Interviewer: The target is a DUF3024 domain-containing protein from Alcaligenaceae, possibly just one domain of it: MAFSELELARVHRTMASYIARRRPRPEIREQLDIGYSVEGQSVIIHEDRQLYDGSRLLEPIAKATWVKTQKVWKVFWMRADLRWHSYEPLAKTSTLDKVLAGLDADPYGCFWG

The starting binder is an antibody Fv, its heavy chain (HC) and light chain (LC) each numbered sequentially: VH: EVQLQQSGAELVKPGASVKLSCTASGFTFTLYSMHWVKQRPEQGLEWIGRINPGNGETKYDPKFQGKATITADTSSNSAYLQLSSLTSEDTAVYYCSRRDYGFALGYWGQGTLVTVSA VL: DIQMTQSPSSLSASLGGKVTITCKASQDIDDFLAWYQHKPGKGPRLLIHYASELQPGIPSRFSGSGSGRDYSFSISNLEPEDIATYYCLQTIPPYTFGGGTKLEIK

The two are predicted to dock like this:
């Protein structure tokens, strides 16, 4: 299942605002930046780093999945086993903005260390 | 710096196909949808469609389904527009564009002229 | 498919003046509307997104407003560089452009 076009437009609007606020200053971005992608009904936030060969390495940090039947976002974090694990403090969050506020707070250091 | 470099002008015969390219640099290719836009003199701009390079998903304006095929190659950071069964109505400048951080089209290539001539 | 009606199709105005261009959508587009400047031989230039948000580096004499189905774009203190064709774009896929407004400065 995937977002409708209007849902997708709203997700992009929200994520654009978040990334603009969260990004490092422009002169650092060649080395380290943050971004997002949308897969199905999930938004994935990445660290975006330059490798020595000039390519980019995307490292997933957080995933937020919209569960349409429950009308909530479910949040996951990437652990050292390279698997997504449920992030219980944001397990039933009604809006993407609240998810992002929770990620910024990061009281347990799961996303930003 | 974000750059979108488009392939050179094409002169093609009616009934043929053409494949245009758009090579991206200065950003992570898989994070942003790539769009194609047609511009004919006096007809203005028309959105053809988009591709999500991360998963290959496409969306087209219904007027271009069957006419246009959009693909991407993440190994070369390139998006492509293939136009089939060319007619004089396909004579136009074709732009590639990258989605902004929002949903608008913030970065544009220089355009590729396709001329369909008998 | 969302239809965009842009008016007027052409304008002539004096340097230092102000012009206003409108776009009307066939349905509510929730401010998912952008304004572009297009000059011959170049790709379109994004001026305004999300109806009223000015792109970085774009002069504040460009402005956008509106909501729902009805949107406006204005250029104040017109300069010679503003000679161009202007388009609105609604950004709920499939995207649709307005018909364009050719601006001439006398």
């Amino acid at each position: 299942m995937a977002f409708s076009e209007l849902e997708l437009a709203r997700v992009h609007r929200t994520m654009a605002s978040y990334i603009a606020r969260r990004r490092p200053r422009p002169e650092i971005r060649e080395q380290l930046d943050i971004g997002y992608s949308v897969e199905g009904q999930s938004v994935i936030i990445h660290e975006d780093r330059q490798l020595y060969d000039g390519s980019r390495l995307l490292e997933p940090i957080a995933k937020a999945t919209w569960v349409k039947t429950q009308k909530v976002w479910k949040v996951f974090w990437m652990r050292a086993d390279l698997r997504w694990h449920s992030y219980e403090p944001l397990a039933k969050t009604s809006t993407l903005d609240k998810v992002l506020a929770g990620l910024d707070a990061d009281p347990y250091g799961c996303f930003w260390g | 710096e974000v750059q979108l470099q488009q392939s050179g002008a094409e002169l093609v015969k009616p009934g043929a196909s053409v494949k245009l390219s758009c090579t991206a640099s200065g950003f992570t290719f898989t994070l942003y949808s790539m769009h194609w836009v047609k511009q004919r003199p006096e007809q203005g701009l028309e959105w053809i469609g988009r591709i999500n390079p991360g998963n290959g998903e496409t969306k087209y304006d219904p007027k271009f389904q069957g006419k246009a095929t959009i693909t991407a190659d993440t190994s070369s950071n390139s998006a492509y527009l293939q136009l089939s069964s060319l007619t004089s109505e396909d004579t136009a400048v074709y732009y590639c564009s990258r989605r902004d951080y929002g949903f608008a089209l913030g970065y544009w290539g220089q355009g590729t002229l396709v001329t369909v001539s008998a | 498919d969302i239809q965009m009606t842009q008016s007027p199709s052409s304008l002539s105005a004096s340097l230092g003046g102000k012009v206003t261009i409108t776009c009307k959508a066939s349905q509510d587009i929730d401010d998912f509307l952008a304004w572009y400047q297009h000059k011959p031989g170049k790709g379109p230039r994004l001026l305004i997104h999300y109806a009223s948000e000015l792109q970085p580096g774009i002069p504040s004499r460009f402005s956008g407003s509106g909501s729902g189905r009805d949107y406006s774009f204005s250029i104040s203190n017109l300069e010679p560089e503003d000679i161009a064709t202007y388009y609105c774009l609604q950004t709920i896929p499939p995207y649709t452009f307005g018909g364009g407004t050719k601006l001439e400065i006398k």

Where does it sit?

Designer: The LC meets a helical stretch of the target, including Glu5, Leu6, Ala9, Arg10 and Arg13. The HC spans that stretch and the strands bearing Tyr36, Glu39, Asp48 and Leu58. Every structure and binding effect here comes from computation, not experiment. Each step is compared with the template, the best design so far.

Interviewer: What does HC Asn55→Arg do?

Designer: It is computed to be unfavorable. Asn55, in CDR-H2, hydrogen-bonds to target Glu39, while the arginine variant has no reliable pose. Opposite charges look attractive, but arginine may be too long for this spacing.

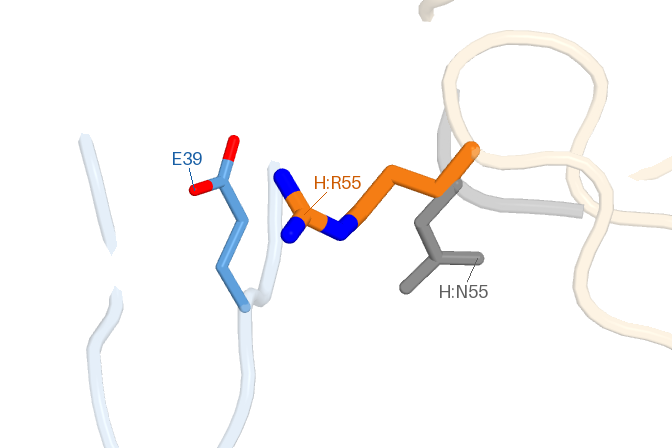
HC Asn55→Arg beside target Glu39, with the old side chain gray, the new one orange and the target blue. These views use one predicted model apiece and draw its polar contacts as dashes; the text counts only contacts that most of the models share.

Interviewer: And LC Pro93→Val, in CDR-L3?

Designer: The modelled interface improves, and this becomes the template. Valine rests against target Glu5 as proline did, while HC Arg50 loses its salt bridge to Glu5 and HC Lys59 its packing there. Those contacts don't explain the gain.

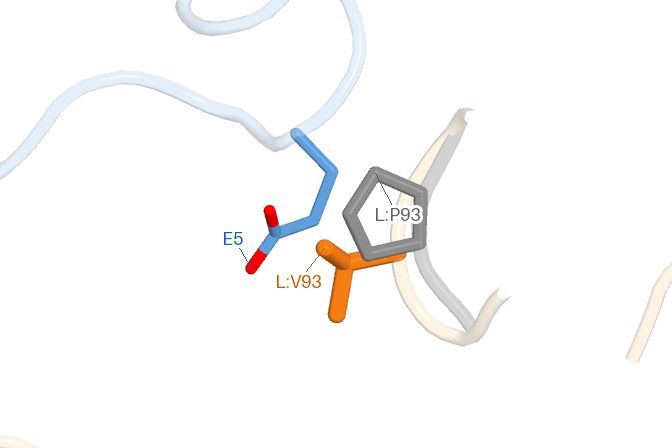
LC Pro93→Val next to target Glu5.

Interviewer: How does LC Tyr50→Thr fare?

Designer: It is predicted to diminish binding sharply. Tyr50, in CDR-L2, lies against target Arg13, and with threonine the placement becomes uncertain. An aromatic face suits arginine's flat, charged end, and a small side chain probably cannot replace it.

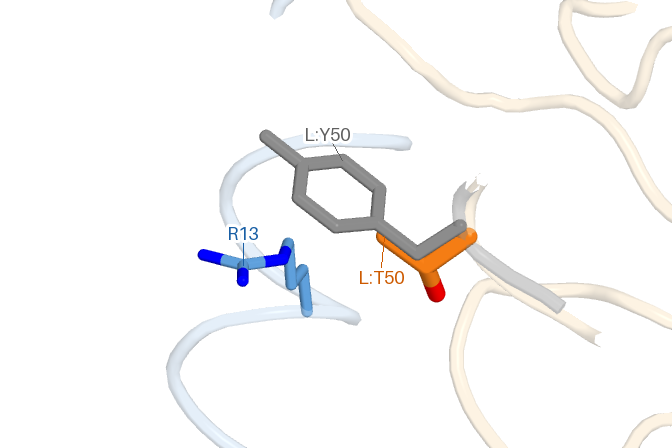
LC Tyr50→Thr near target Arg13, overlaid on the template's pose.

Interviewer: What about HC Thr28→Arg/LC Phe32→Leu?

Designer: The calculation strongly disfavors the pair. In the template, CDR-H1's Thr28 hydrogen-bonds to target Asp48 and touches Leu58, while CDR-L1's Phe32 covers target Leu6, Ala9, Arg10 and Arg13. No dependable pose remains, and either substitution could be responsible.

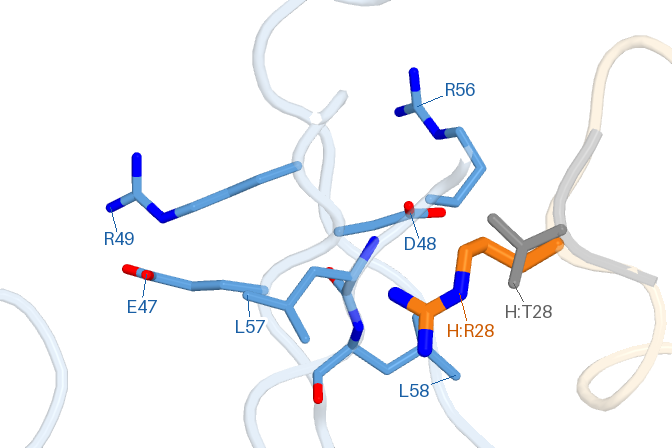
HC Thr28→Arg near target Asp48, Arg56 and Leu58, overlaid on the template's pose.

Interviewer: And HC Thr28→Asp?

Designer: It is computed to be highly unfavorable, with no trustworthy pose. Aspartate would replace a hydroxyl that can donate a hydrogen bond to target Asp48 with a like charge, so repulsion is a plausible cause.

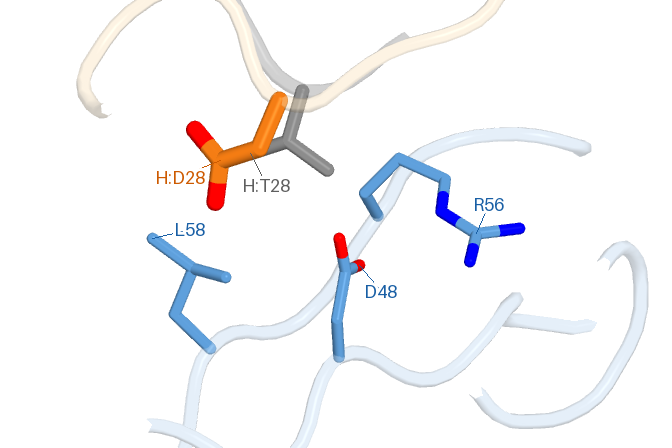
HC Thr28→Asp near target Asp48, Arg56 and Leu58, overlaid on the template's pose.

Interviewer: What happens with LC Phe32→Trp/Tyr50→Phe?

Designer: The modelled interface deteriorates badly, and the binder cannot be placed reliably. Both original rings touch target Arg13, and keeping them aromatic is not enough. Added bulk at 32 or the missing hydroxyl at 50 could matter, but this step cannot separate them.

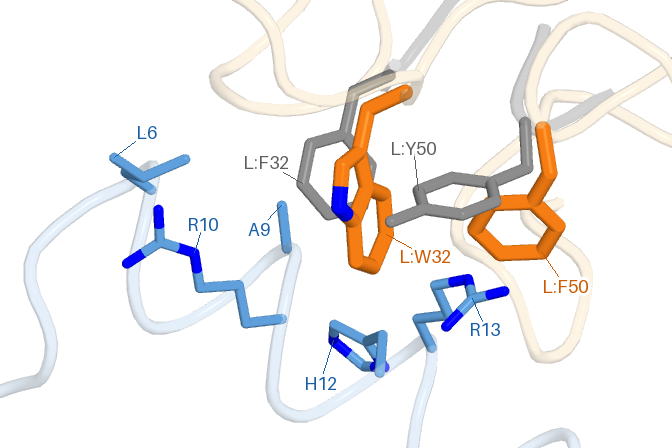
LC Phe32→Trp/Tyr50→Phe near target Leu6, Ala9, Arg10 and Arg13, overlaid on the template's pose.

Interviewer: What of HC Phe103→Pro, in CDR-H3?

Designer: It is favored by the calculation and carried forward. The template's phenylalanine only grazes target Ala9 and His12, and proline brushes these and Arg13. HC Arg50 regains its salt bridge to target Glu5, while HC Tyr101 lets go of target Ile19 and Arg23. The large ring seems dispensable, and proline may help by restraining the loop.

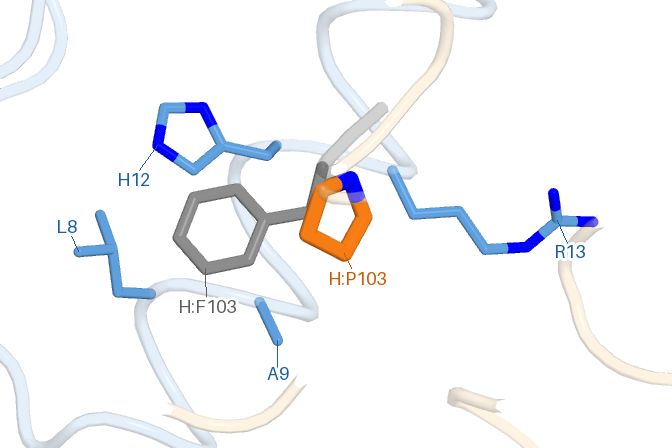
HC Phe103→Pro beside target Leu8, Ala9, His12 and Arg13.

Interviewer: And HC Leu31→Tyr, in CDR-H1?

Designer: Predicted binding diminishes greatly. Leucine makes a hydrophobic contact with target Leu58, whereas tyrosine leaves the pose in doubt. Its rigid ring may fit poorly against the strands.

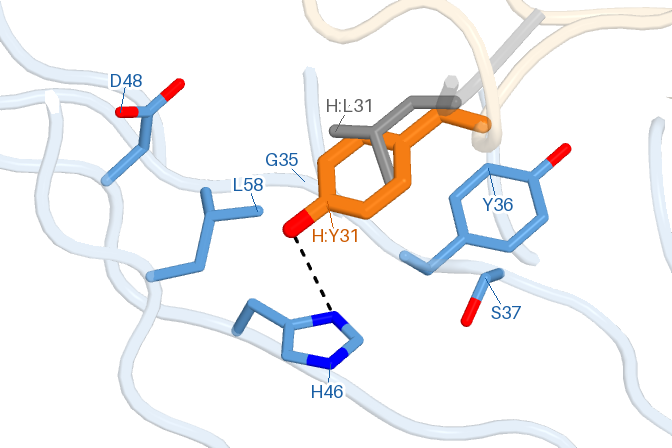
HC Leu31→Tyr near target Gly35, Tyr36, Ser37 and Leu58.

Interviewer: How about LC Tyr50→Pro?

Designer: It is heavily disfavored by the calculation and yields no convincing pose. Like threonine, proline removes the ring that lies against target Arg13, and it may also distort the loop.

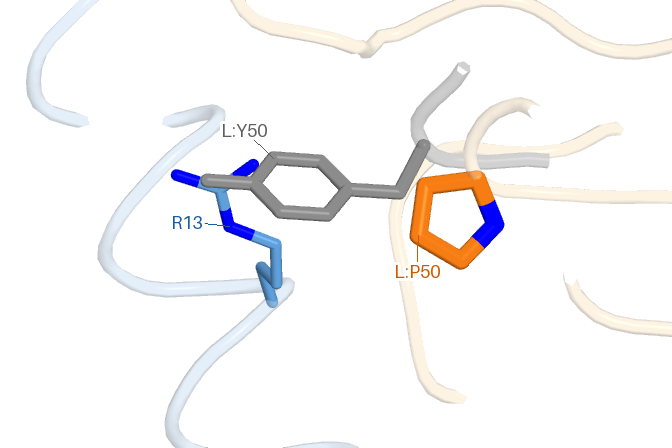
LC Tyr50→Pro beside target Arg13.

Interviewer: What does LC Phe32→Trp do alone?

Designer: The modelled interface deteriorates severely, again without a settled pose. Phenylalanine's place among target Leu6, Ala9, Arg10 and Arg13 may be too tight for tryptophan. This substitution could account for the earlier result with LC Tyr50→Phe, whose own effect stays unknown.

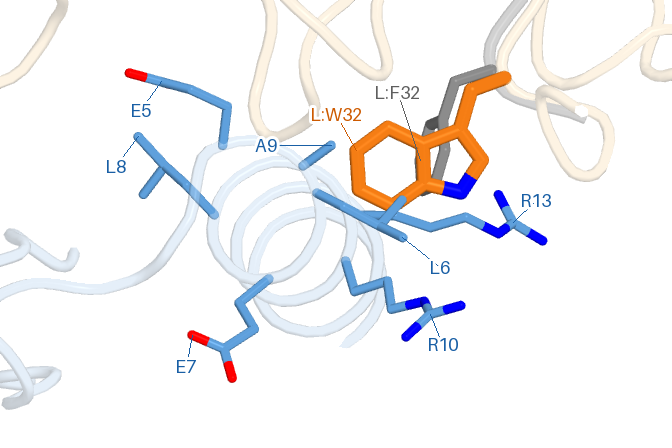
LC Phe32→Trp near target Leu6, Ala9, Arg10 and Arg13, overlaid on the template's pose.

Interviewer: And HC Leu31→Met?

Designer: It is computed to be very unfavorable. Methionine keeps the contact with target Leu58 and adds Gly35 and Tyr36, and HC Tyr101 gains a backbone hydrogen bond to that Tyr36. The loss is not evident from these contacts; touching more residues need not mean fitting better.

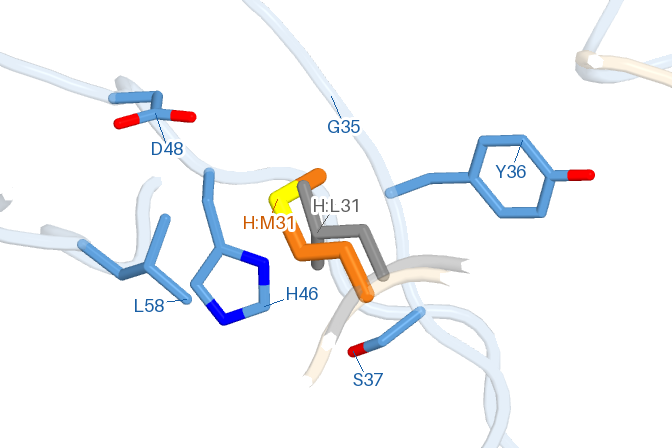
HC Leu31→Met beside target Gly35, Tyr36 and Leu58.

Interviewer: What about HC Leu31→Ile?

Designer: It is predicted to diminish binding, though less than methionine. Isoleucine reaches target Gly35 and Ser37 as well as Leu58. HC Tyr101 recovers target Ile19 and Arg23, but HC Arg50 loses its salt bridge to target Glu5. Taken with tyrosine and methionine, this suggests that leucine's particular shape matters.

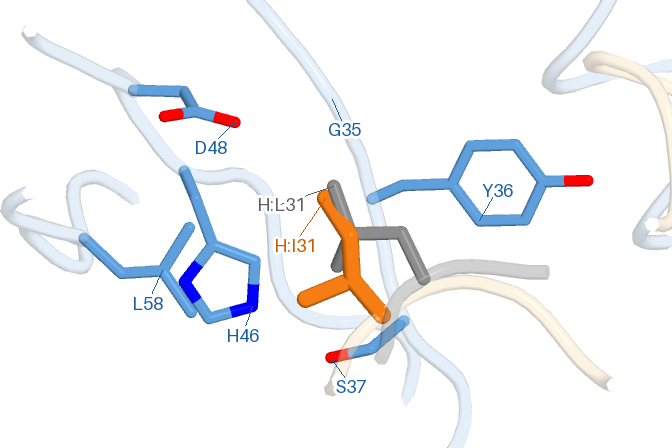
HC Leu31→Ile beside target Gly35, Ser37 and Leu58.

Interviewer: How does LC Asp30→Glu, in CDR-L1, turn out?

Designer: It is predicted to boost binding and joins the template. Glutamate preserves aspartate's salt bridge to target Arg10 and also leans on target Leu6. The extra methylene probably supplies reach and nonpolar surface without sacrificing charge.

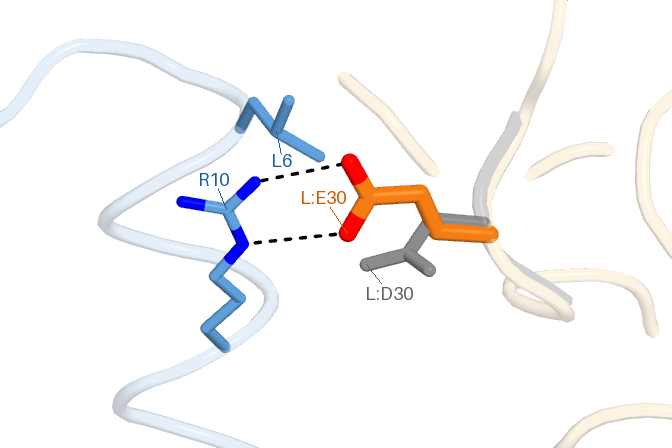
LC Asp30→Glu beside target Leu6 and Arg10.

Interviewer: And LC Glu53→Trp, in CDR-L2?

Designer: The modelled interface deteriorates markedly. Glutamate forms a salt bridge with target Arg13, whereas tryptophan merely lies against it. With LC Phe32 and Tyr50 already providing rings, that arginine apparently needs a negative partner here.

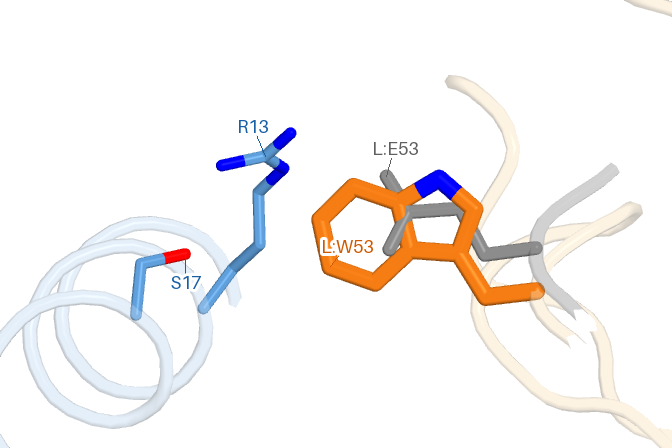
LC Glu53→Trp near target Arg13 and Ser17.

Interviewer: What comes of HC Tyr101→Asp/LC Thr91→Pro?

Designer: The pair is computed to be favorable and is kept. In this template, CDR-H3's Tyr101 packs against and hydrogen-bonds to target Arg23. Aspartate gives that up but retains the contact with target Ala16 and the backbone hydrogen bond to target Tyr36. In CDR-L3, proline only skims target Ala9, as threonine did. These contacts leave the gain unexplained, and neither substitution can be credited alone.

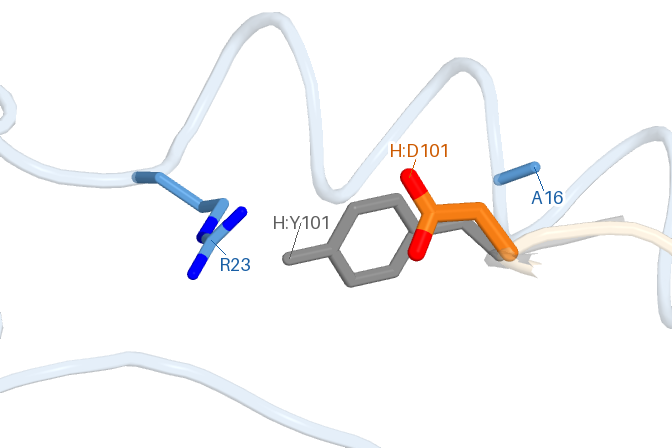
HC Tyr101→Asp near target Ala16 and Arg23.

Interviewer: Which design is best overall?

Designer: The one combining HC Tyr101→Asp/Phe103→Pro with LC Asp30→Glu/Thr91→Pro/Pro93→Val. It has a confidently modelled interface and is predicted to bind far better than the starting design: VH: EVQLQQSGAELVKPGASVKLSCTASGFTFTLYSMHWVKQRPEQGLEWIGRINPGNGETKYDPKFQGKATITADTSSNSAYLQLSSLTSEDTAVYYCSRRDDGPALGYWGQGTLVTVSA VL: DIQMTQSPSSLSASLGGKVTITCKASQDIEDFLAWYQHKPGKGPRLLIHYASELQPGIPSRFSGSGSGRDYSFSISNLEPEDIATYYCLQPIVPYTFGGGTKLEIK

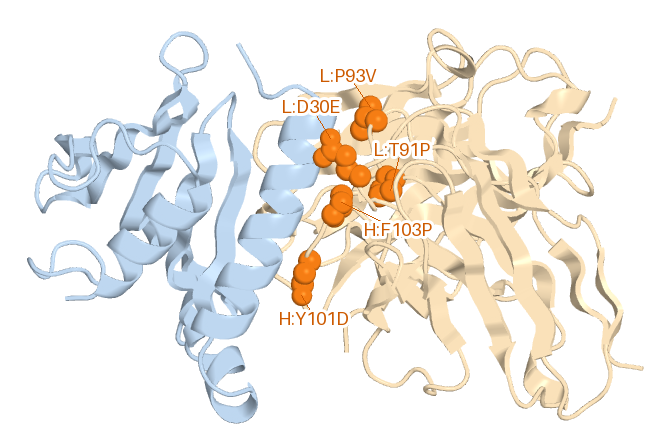
The whole final complex, with the target pale blue, the binder pale orange and side chains that differ from the start as orange spheres.

Interviewer: So what does this target want from a binder?

Designer: On the helical side, the predictions favor acids and rings around the target's arginines: LC Glu30 for Arg10, LC Glu53 and Tyr50 for Arg13, and LC Phe32 across both. LC Ile92 and Val93 pack by target Glu5, which pairs with HC Lys59.

Toward the strands, they favor a small hydrogen-bond donor, HC Thr28, for target Asp48, HC Leu31 for target Leu58, and a short polar side chain, HC Asn55, for target Glu39. HC Arg99 and the backbone of HC Asp101 hold target Tyr36, while compact HC Pro103 meets target Ala9 and His12.

The calculations argue against removing the ring at LC 50, enlarging it at LC 32, or trading the charge at LC 53 for bulk. They also disfavor an acid at HC 28, arginine at HC 55, and even close relatives of leucine at HC 31.